# Nanobody variants against a DUF721 domain-containing protein

The target, a DUF721 domain-containing protein: MRQKNDFTLAEAMRAMIQEYRLGTQLNEVRIQGLWAKLMGKTISTYTSQITVRKGVLYLTILSGPLKHELSYAKDKIRDLINEELGESYIQDVVIR

The starting nanobody, numbered sequentially: EVQLVESGGGVVQPGGSLRLSCAASGFPISDFVMGWVRQAPGKGPEWVSAILGQRGKTFYADSVKGRFTISRDNSKNTLYLQMNSLRPEDTALYYCAKDDPAFQPSSIDISSQGTLVTVSS

Structure prediction before any mutation:
Amino acid sequence: MRQKNDFTLAEAMRAMIQEYRLGTQLNEVRIQGLWAKLMGKTISTYTSQITVRKGVLYLTILSGPLKHELSYAKDKIRDLINEELGESYIQDVVIR
Amino acid sequence: EVQLVESGGGVVQPGGSLRLSCAASGFPISDFVMGWVRQAPGKGPEWVSAILGQRGKTFYADSVKGRFTISRDNSKNTLYLQMNSLRPEDTALYYCAKDDPAFQPSSIDISSQGTLVTVSS
């Protein structure tokens, strides 16, 4: 039997999530796991860090030209991420 | 495809140490929730420890806090659990787990076999 479908072990993992109230931190991890899918390989390759603090998404971009280009798309990035999360979680985007 | 292969279990006396490893493939472990869960014979499963996302913040069950250390080597895509000051109640099958909270409900992958840790005098 595949362990991927063992609901008992999966329930233990979910209990940890509830015990520590990891909602906000899970959204940060959700964005990290989705980033390449949402933005494509080139952008994800140059993105070295993705963090969220108090509703602000911080993106560390290792390419000056890409950083400049993305700075004009901050509202689109916010809207795309919030749509994918299904909630208005991100209020602002900062490109570093 | 997600694969998780754990190793490092064994028999050890109380007070001893073991280091568990989980080699992951198909995804970068730094972008997800990674963790260890265990199940003792005849008992329900219990989460042990987790390390979260790119920041790598760690969490521990109260029963292991101060004795176990979760860590990872992102370049080898490998998760670790250093278990010190082992006690008989730590005897269990230990599984490594990956949680992708992007799915709702979240998608959890757990290693298929577990690695047995037996602590006995």

All structures and effects of edits here are computed predictions, not measurements.

## The CDR loops and the target's helices

Q: Is editing the binder's glycine 53 to arginine and aspartate 109 to glutamine neutral for predicted binding?

A: No, it is highly detrimental. Gly53 grazes target Val29 and Gln32, Asp109 has no lasting contact, and the mutant has no reliable pose. Arginine may be too bulky here, though this pair cannot isolate the cause.

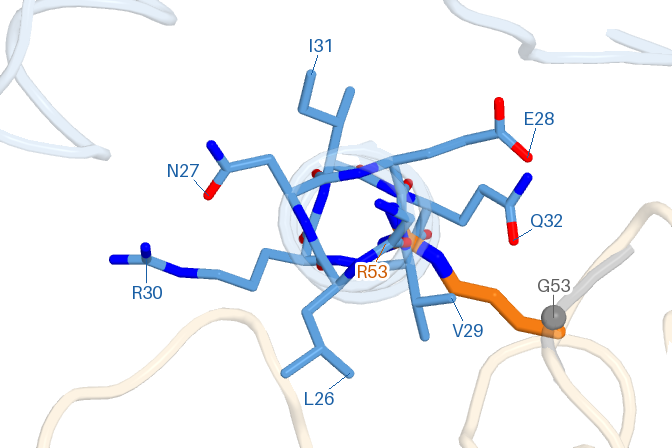
Glycine 53 to arginine overlaid on the earlier pose, old residue gray, new orange, and target Gln25 through Gln32 blue. Only one of the repeated predictions is pictured each time, with dashes for its possible hydrogen bonds; the text counts only contacts that most of the models share.

Q: Does serine 106 to glutamate give the target a stronger predicted partner?

A: No, an equivalent one, so serine stays. Its backbone hydrogen bond to target Arg14 gives way to glancing contacts with Arg14, Ile17 and Leu26, with no salt bridge.

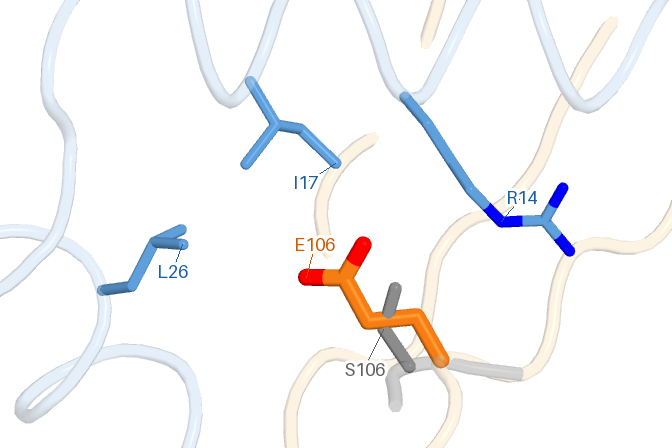
Serine 106 to glutamate, with target Arg14, Ile17 and Leu26.

Q: Should we expect looser binding after editing the binder's serine 30 to arginine?

A: No, tighter, and this becomes the best design so far. Serine only brushes target Gln32, whereas arginine hydrogen-bonds to the backbone of target Ser48, probably thanks to its longer reach. Binder Leu52 also gains packing against target Leu26.

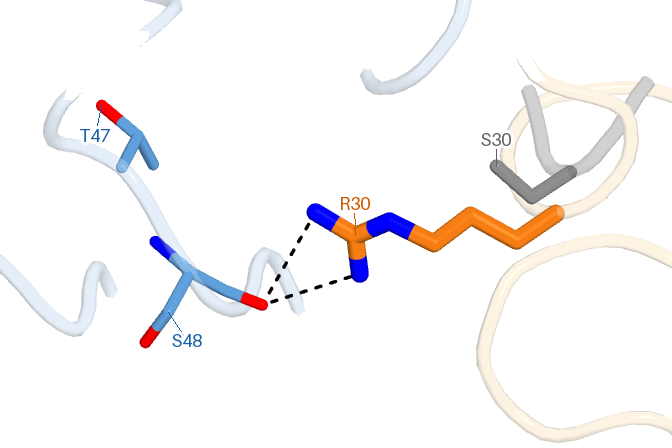
Serine 30 to arginine, with target Thr47 and Ser48.

Q: Are arginine 30 to asparagine and alanine 102 to threonine, together, predicted to be neutral?

A: No, they are detrimental. Threonine extends alanine's contact with target Leu34 to target Arg30 and Gly33, but the shorter asparagine loses the bond to target Ser48. That loss may outweigh the added packing.

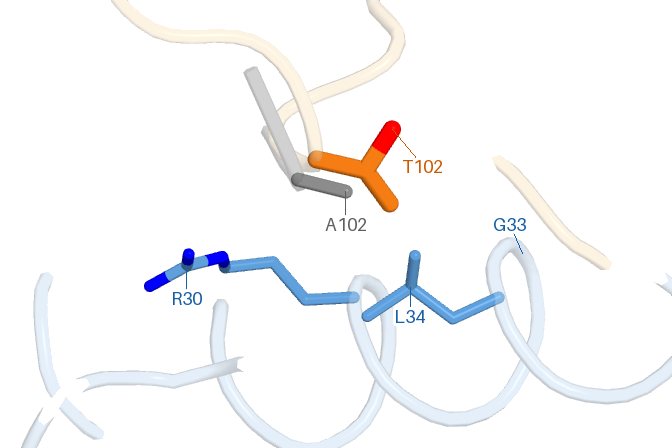
Alanine 102 to threonine, with target Arg30, Gly33 and Leu34.

## The target's strands and neighboring helices

Q: Do glutamine 54 to threonine and lysine 57 to tryptophan make a stronger predicted partner?

A: No, a far weaker one, without a dependable pose. Gln54 hydrogen-bonds to target Gln32 and the Ile50 backbone, and rests against both and Gln49, while Lys57 merely skims target Gln25. Losing glutamine seems the likelier cause, though tryptophan's bulk could contribute.

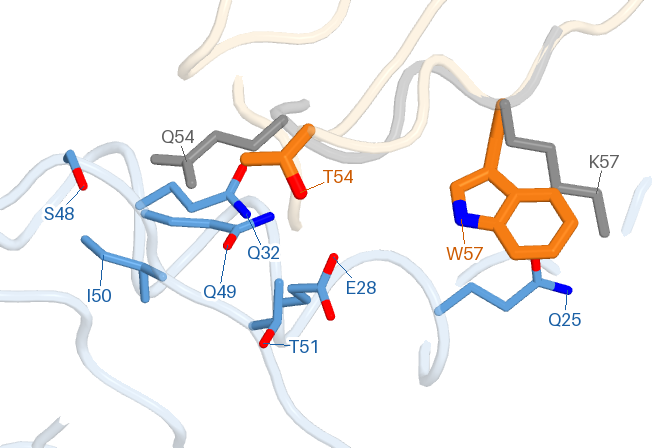
Glutamine 54 to threonine and lysine 57 to tryptophan on the earlier pose, with target Gln25, Gln32 and Ile50.

Q: Is the target predicted to be held less tightly after aspartate 31 to asparagine and aspartate 99 to glutamine?

A: No, more tightly, and both edits carry forward. Asn31 still lies against target Gln32 and adds a hydrogen bond between its backbone and that of target Gly33. Position 99 adds target Arg14 to its faint contacts with Met13 and Ile17. Removing two negative charges may make these loops easier to bury, but neither edit can take sole credit.

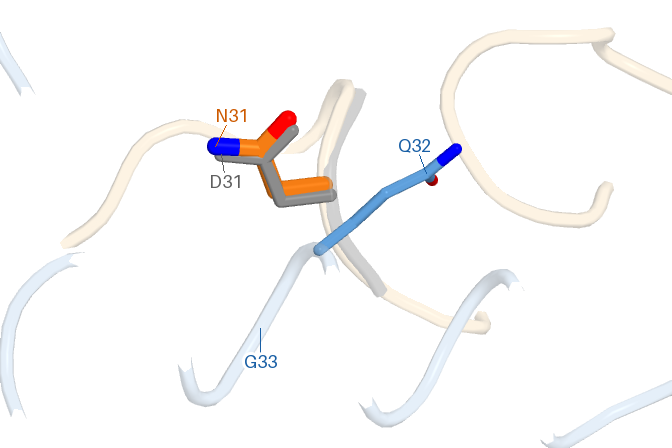
Aspartate 31 to asparagine, with target Gln32 and Gly33.

Q: Is serine 107 to threonine neutral as far as modelled binding goes?

A: Yes, neutral, and serine stays. Neither residue contacts the target consistently, so the extra methyl group presumably has little to act on.

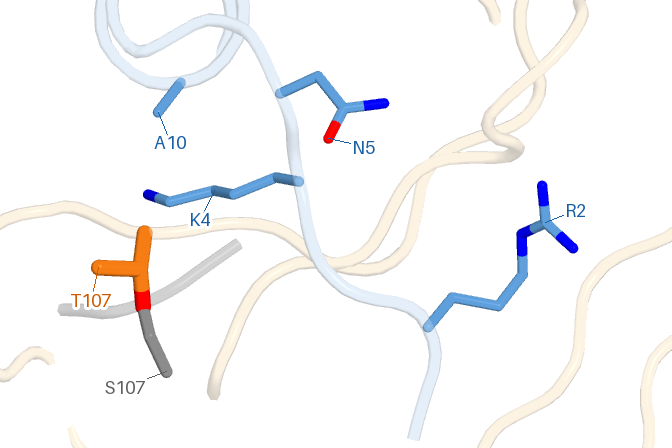
Serine 107 to threonine, with target Arg2, Lys4, Asn5 and Ala10.

Q: Would you expect a stronger partner from glutamine 54 to histidine with arginine 55 to proline?

A: No, the prediction is a far weaker one that cannot be reliably placed. Besides Gln54's bonds, this mutant puts at risk Arg55's salt bridge with target Glu28 and hydrogen bond to the target Val52 backbone. Proline has neither a charge nor a hydrogen-bond donor, and may also distort the loop.

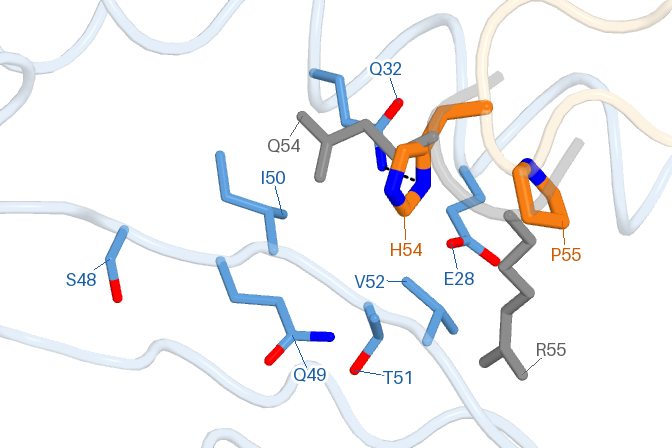
Glutamine 54 to histidine and arginine 55 to proline, with target Glu28, Gln32, Ile50 and Val52.

## CDR1 and CDR3

Q: Does predicted binding loosen with asparagine 31 to aspartate and proline 101 to alanine?

A: No, it is about equally tight, and neither edit is kept. Alanine retains proline's packing with target Gly33 and Leu34 but loses target Arg30. Asp31 keeps the backbone bond to target Gly33, so that bond does not require asparagine.

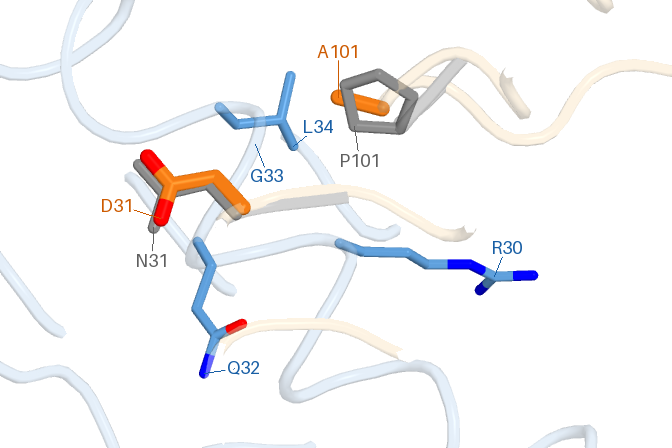
Proline 101 to alanine and asparagine 31 to aspartate, with target Arg30, Gln32, Gly33 and Leu34.

Q: Is serine 106 to threonine computed to be neutral?

A: Yes, and serine again stays. In the best design so far it has no persistent contact, and threonine only grazes target Phe7 and Ala10. As with glutamate, the position looks tolerant.

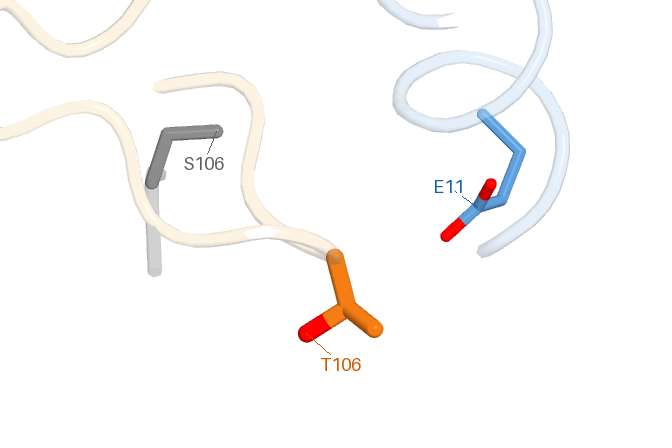
Serine 106 to threonine, the old binder overlaid on the new pose, with target Glu11.

## The CDR2 turn

Q: Does glycine 53 to valine offer the target a stronger modelled partner?

A: No, a much weaker one, with no trustworthy pose. Glycine lies close to target Val29 and Gln32, where a branched side chain may not fit.

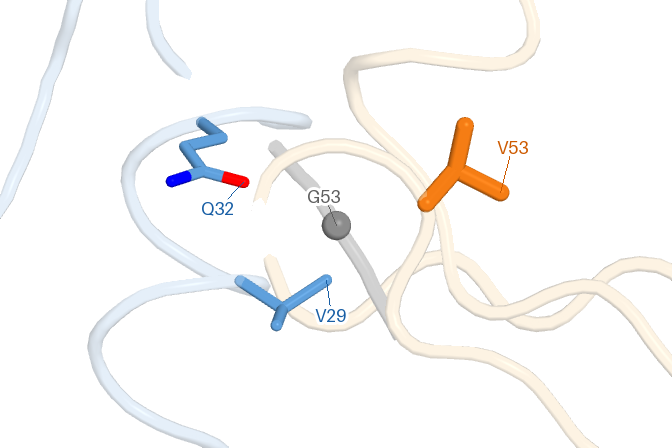
Glycine 53 to valine on the earlier pose, with target Val29 and Gln32.

Q: Will predicted binding be less tight after glycine 53 to glutamine?

A: Yes, far less tight, and again the pose is uncertain. A flexible polar residue fares as poorly as valine and the arginine mutant. This suggests the turn needs glycine's small size or its unusual backbone freedom.

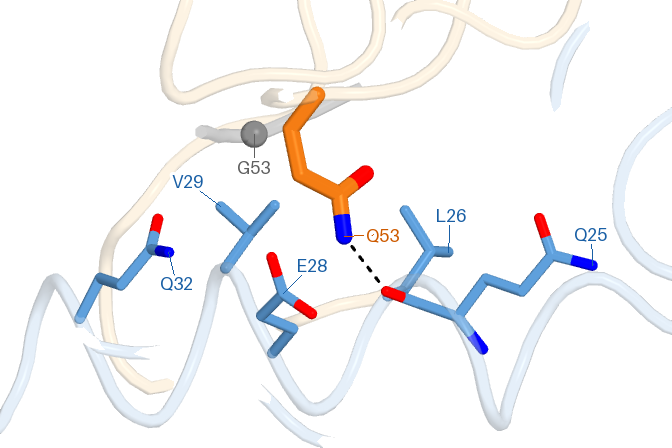
Glycine 53 to glutamine, with target Gln25, Leu26, Glu28, Val29 and Gln32.

Q: Is glutamine 54 to lysine a neutral edit in the prediction?

A: No, it is severely detrimental and leaves no convincing pose. Glutamine's neutral amide bonds to the target Ile50 backbone. Lysine's different geometry and positive charge probably suit that site poorly.

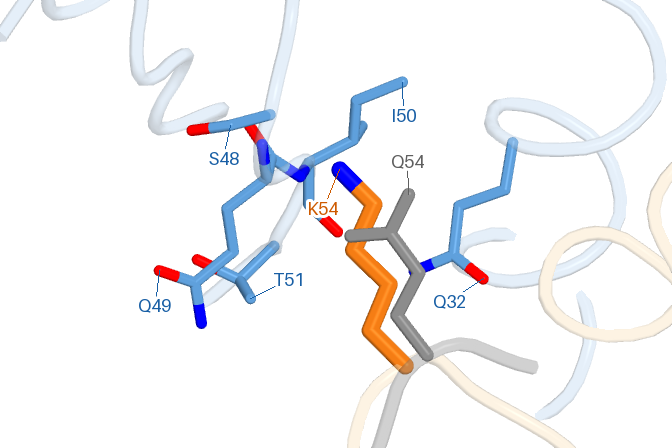
Glutamine 54 to lysine on the earlier pose, with target Gln32 and Ser48 through Thr51.

## The hydrophobic face and surrounding loops

Q: Do phenylalanine 59 to valine and alanine 102 to phenylalanine make a stronger predicted partner than the best design so far?

A: Yes, a far stronger one, and both edits are kept. Ala102 has no stable contact at this stage, whereas Phe102 settles against target Arg30, Leu34 and Leu85. Position 59 keeps target Tyr20 and trades Leu22 for Met16. The pose shifts, moving binder Trp47 off target Met16 and Tyr20 and onto Leu9 and Met13, with a hydrogen bond to the Leu9 backbone. The new ring plausibly covers a hydrophobic patch while valine lets the framework reseat, but their contributions are not separated.

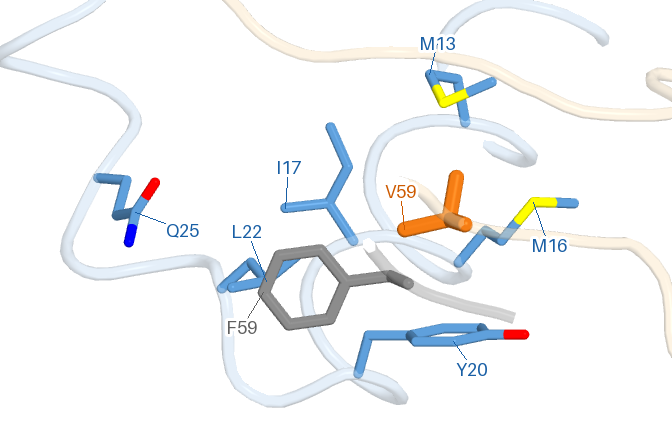
Phenylalanine 59 to valine, with target Met13, Met16, Tyr20 and Leu22.

Q: Is a looser hold expected after phenylalanine 32 to leucine and valine 59 to isoleucine?

A: Yes, much looser. Phe32 sits against target Gly33, while leucine scarcely reaches target Val29. Isoleucine keeps valine's partners, yet the pose shifts and binder Asn31 and Trp47 lose their hydrogen bonds. A flat ring may fit best over the target's glycine, although the extra bulk at 59 could also matter.

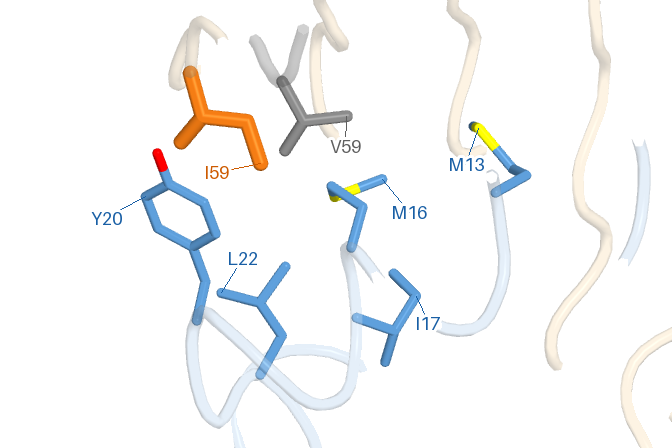
Valine 59 to isoleucine, with target Met13, Met16, Ile17, Tyr20 and Leu22.

Q: Is proline 101 to arginine with phenylalanine 102 to leucine neutral for computed binding?

A: No, it is strongly detrimental. Proline's contacts with target Val29 and Arg30 give way to a positive charge near target Lys37. Leucine meets target Leu26 instead of the ring's three partners, and binder Trp47 loses its hydrogen bond as the pose moves. Repulsion and lost packing may both contribute.

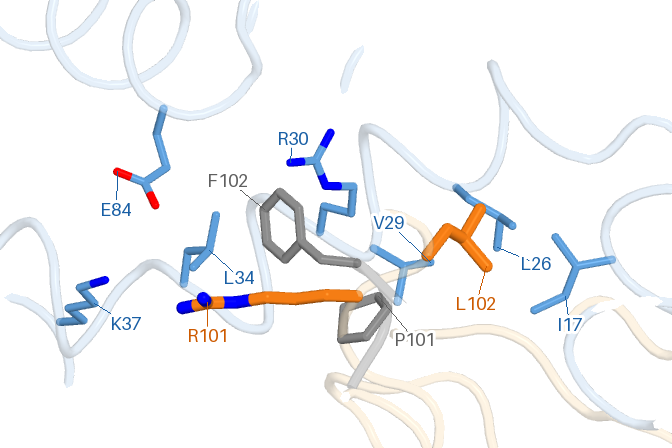
Phenylalanine 102 to leucine and proline 101 to arginine, with target Leu26, Arg30, Leu34 and Lys37.

Q: Does the target gain a stronger predicted partner from glutamine 54 to lysine with phenylalanine 102 to valine?

A: No, a far weaker one, with no credible pose. Valine probably cannot span target Leu34 and Leu85 as the ring does, but lysine was already damaging alone, so valine's share is unknown.

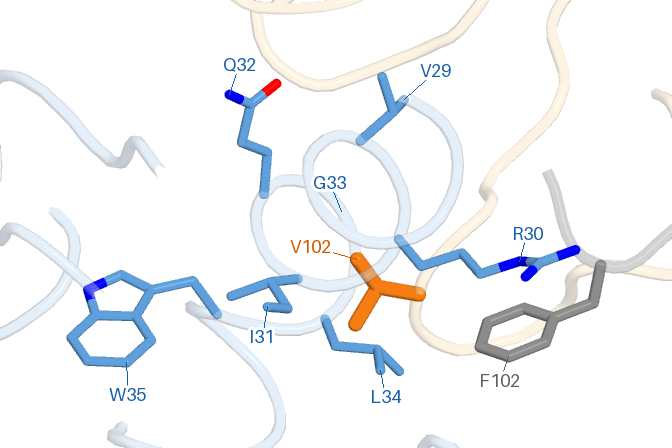
Phenylalanine 102 to valine on the earlier pose, with target Val29 through Trp35.

Q: Will glutamine 54 to lysine alone loosen the modelled binding of the best design so far?

A: Yes, greatly, and the pose is again unresolved. Even with Phe102 present, glutamine's contacts with target Gln32, Gln49 and Ile50 appear necessary.

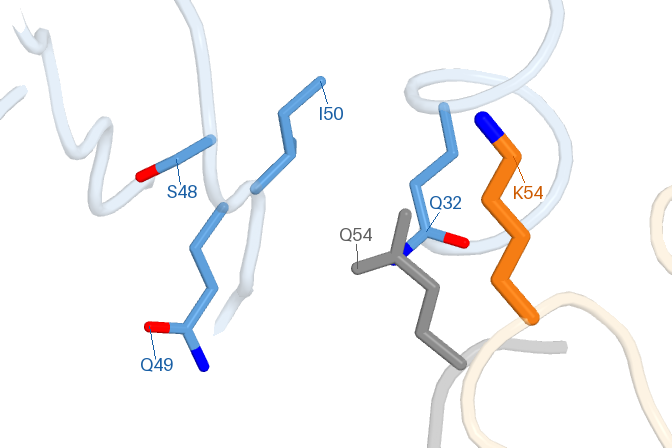
Glutamine 54 to lysine, with target Gln32, Ser48, Gln49 and Ile50.

Q: Is proline 101 to glycine predicted to be neutral?

A: No, it is detrimental. The backbone bond to target Arg30 survives, but packing against target Val29 and Arg30 disappears. Binder Gln99, Phe102 and Ile108 also lose target Ala10, Leu85 and Leu9, respectively. Since alanine was tolerated in an earlier pair, the cause may be glycine's flexibility or lack of a side chain.

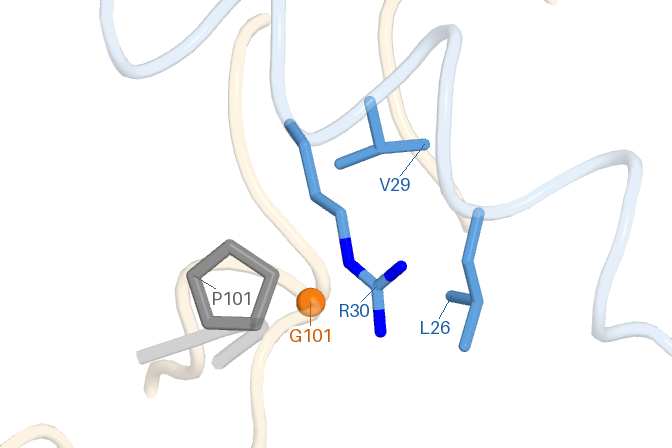
Proline 101 to glycine, with target Leu26, Val29 and Arg30.

## The whole interface

The best design overall: EVQLVESGGGVVQPGGSLRLSCAASGFPIRNFVMGWVRQAPGKGPEWVSAILGQRGKTVYADSVKGRFTISRDNSKNTLYLQMNSLRPEDTALYYCAKQDPFFQPSSIDISSQGTLVTVSS

It carries serine 30 to arginine, aspartate 31 to asparagine, phenylalanine 59 to valine, aspartate 99 to glutamine and alanine 102 to phenylalanine. Its interface is modelled with confidence, and it is predicted to bind far better than the start.

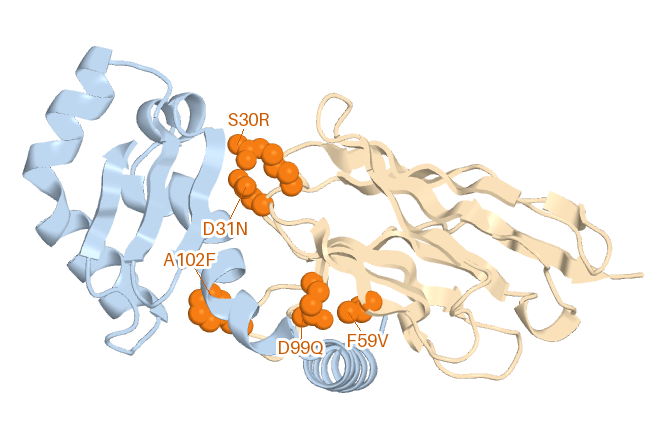
The final complex, target pale blue and binder pale orange, with side chains that differ from the start as orange spheres.

The predictions favor long polar binder side chains that reach the target's backbone in and beside its strands: Arg30, Gln54 and Arg55, the last also pairing with target Glu28. Glycine at 53 and glutamine at 54 have the firmest support from single edits.

Against the helices, they favor hydrophobic packing from binder Phe32, Trp47, Val59, Pro101 and Phe102, with neutral amides at 31 and 99. Much of that evidence comes from paired edits, and for Trp47 from contacts alone. Binder positions 106 and 107 tolerate the edits tried. The predictions argue against a larger residue at 53, lysine at 54 and glycine at 101, and more tentatively against smaller residues at 32 or 102 and positive charge near target Lys37.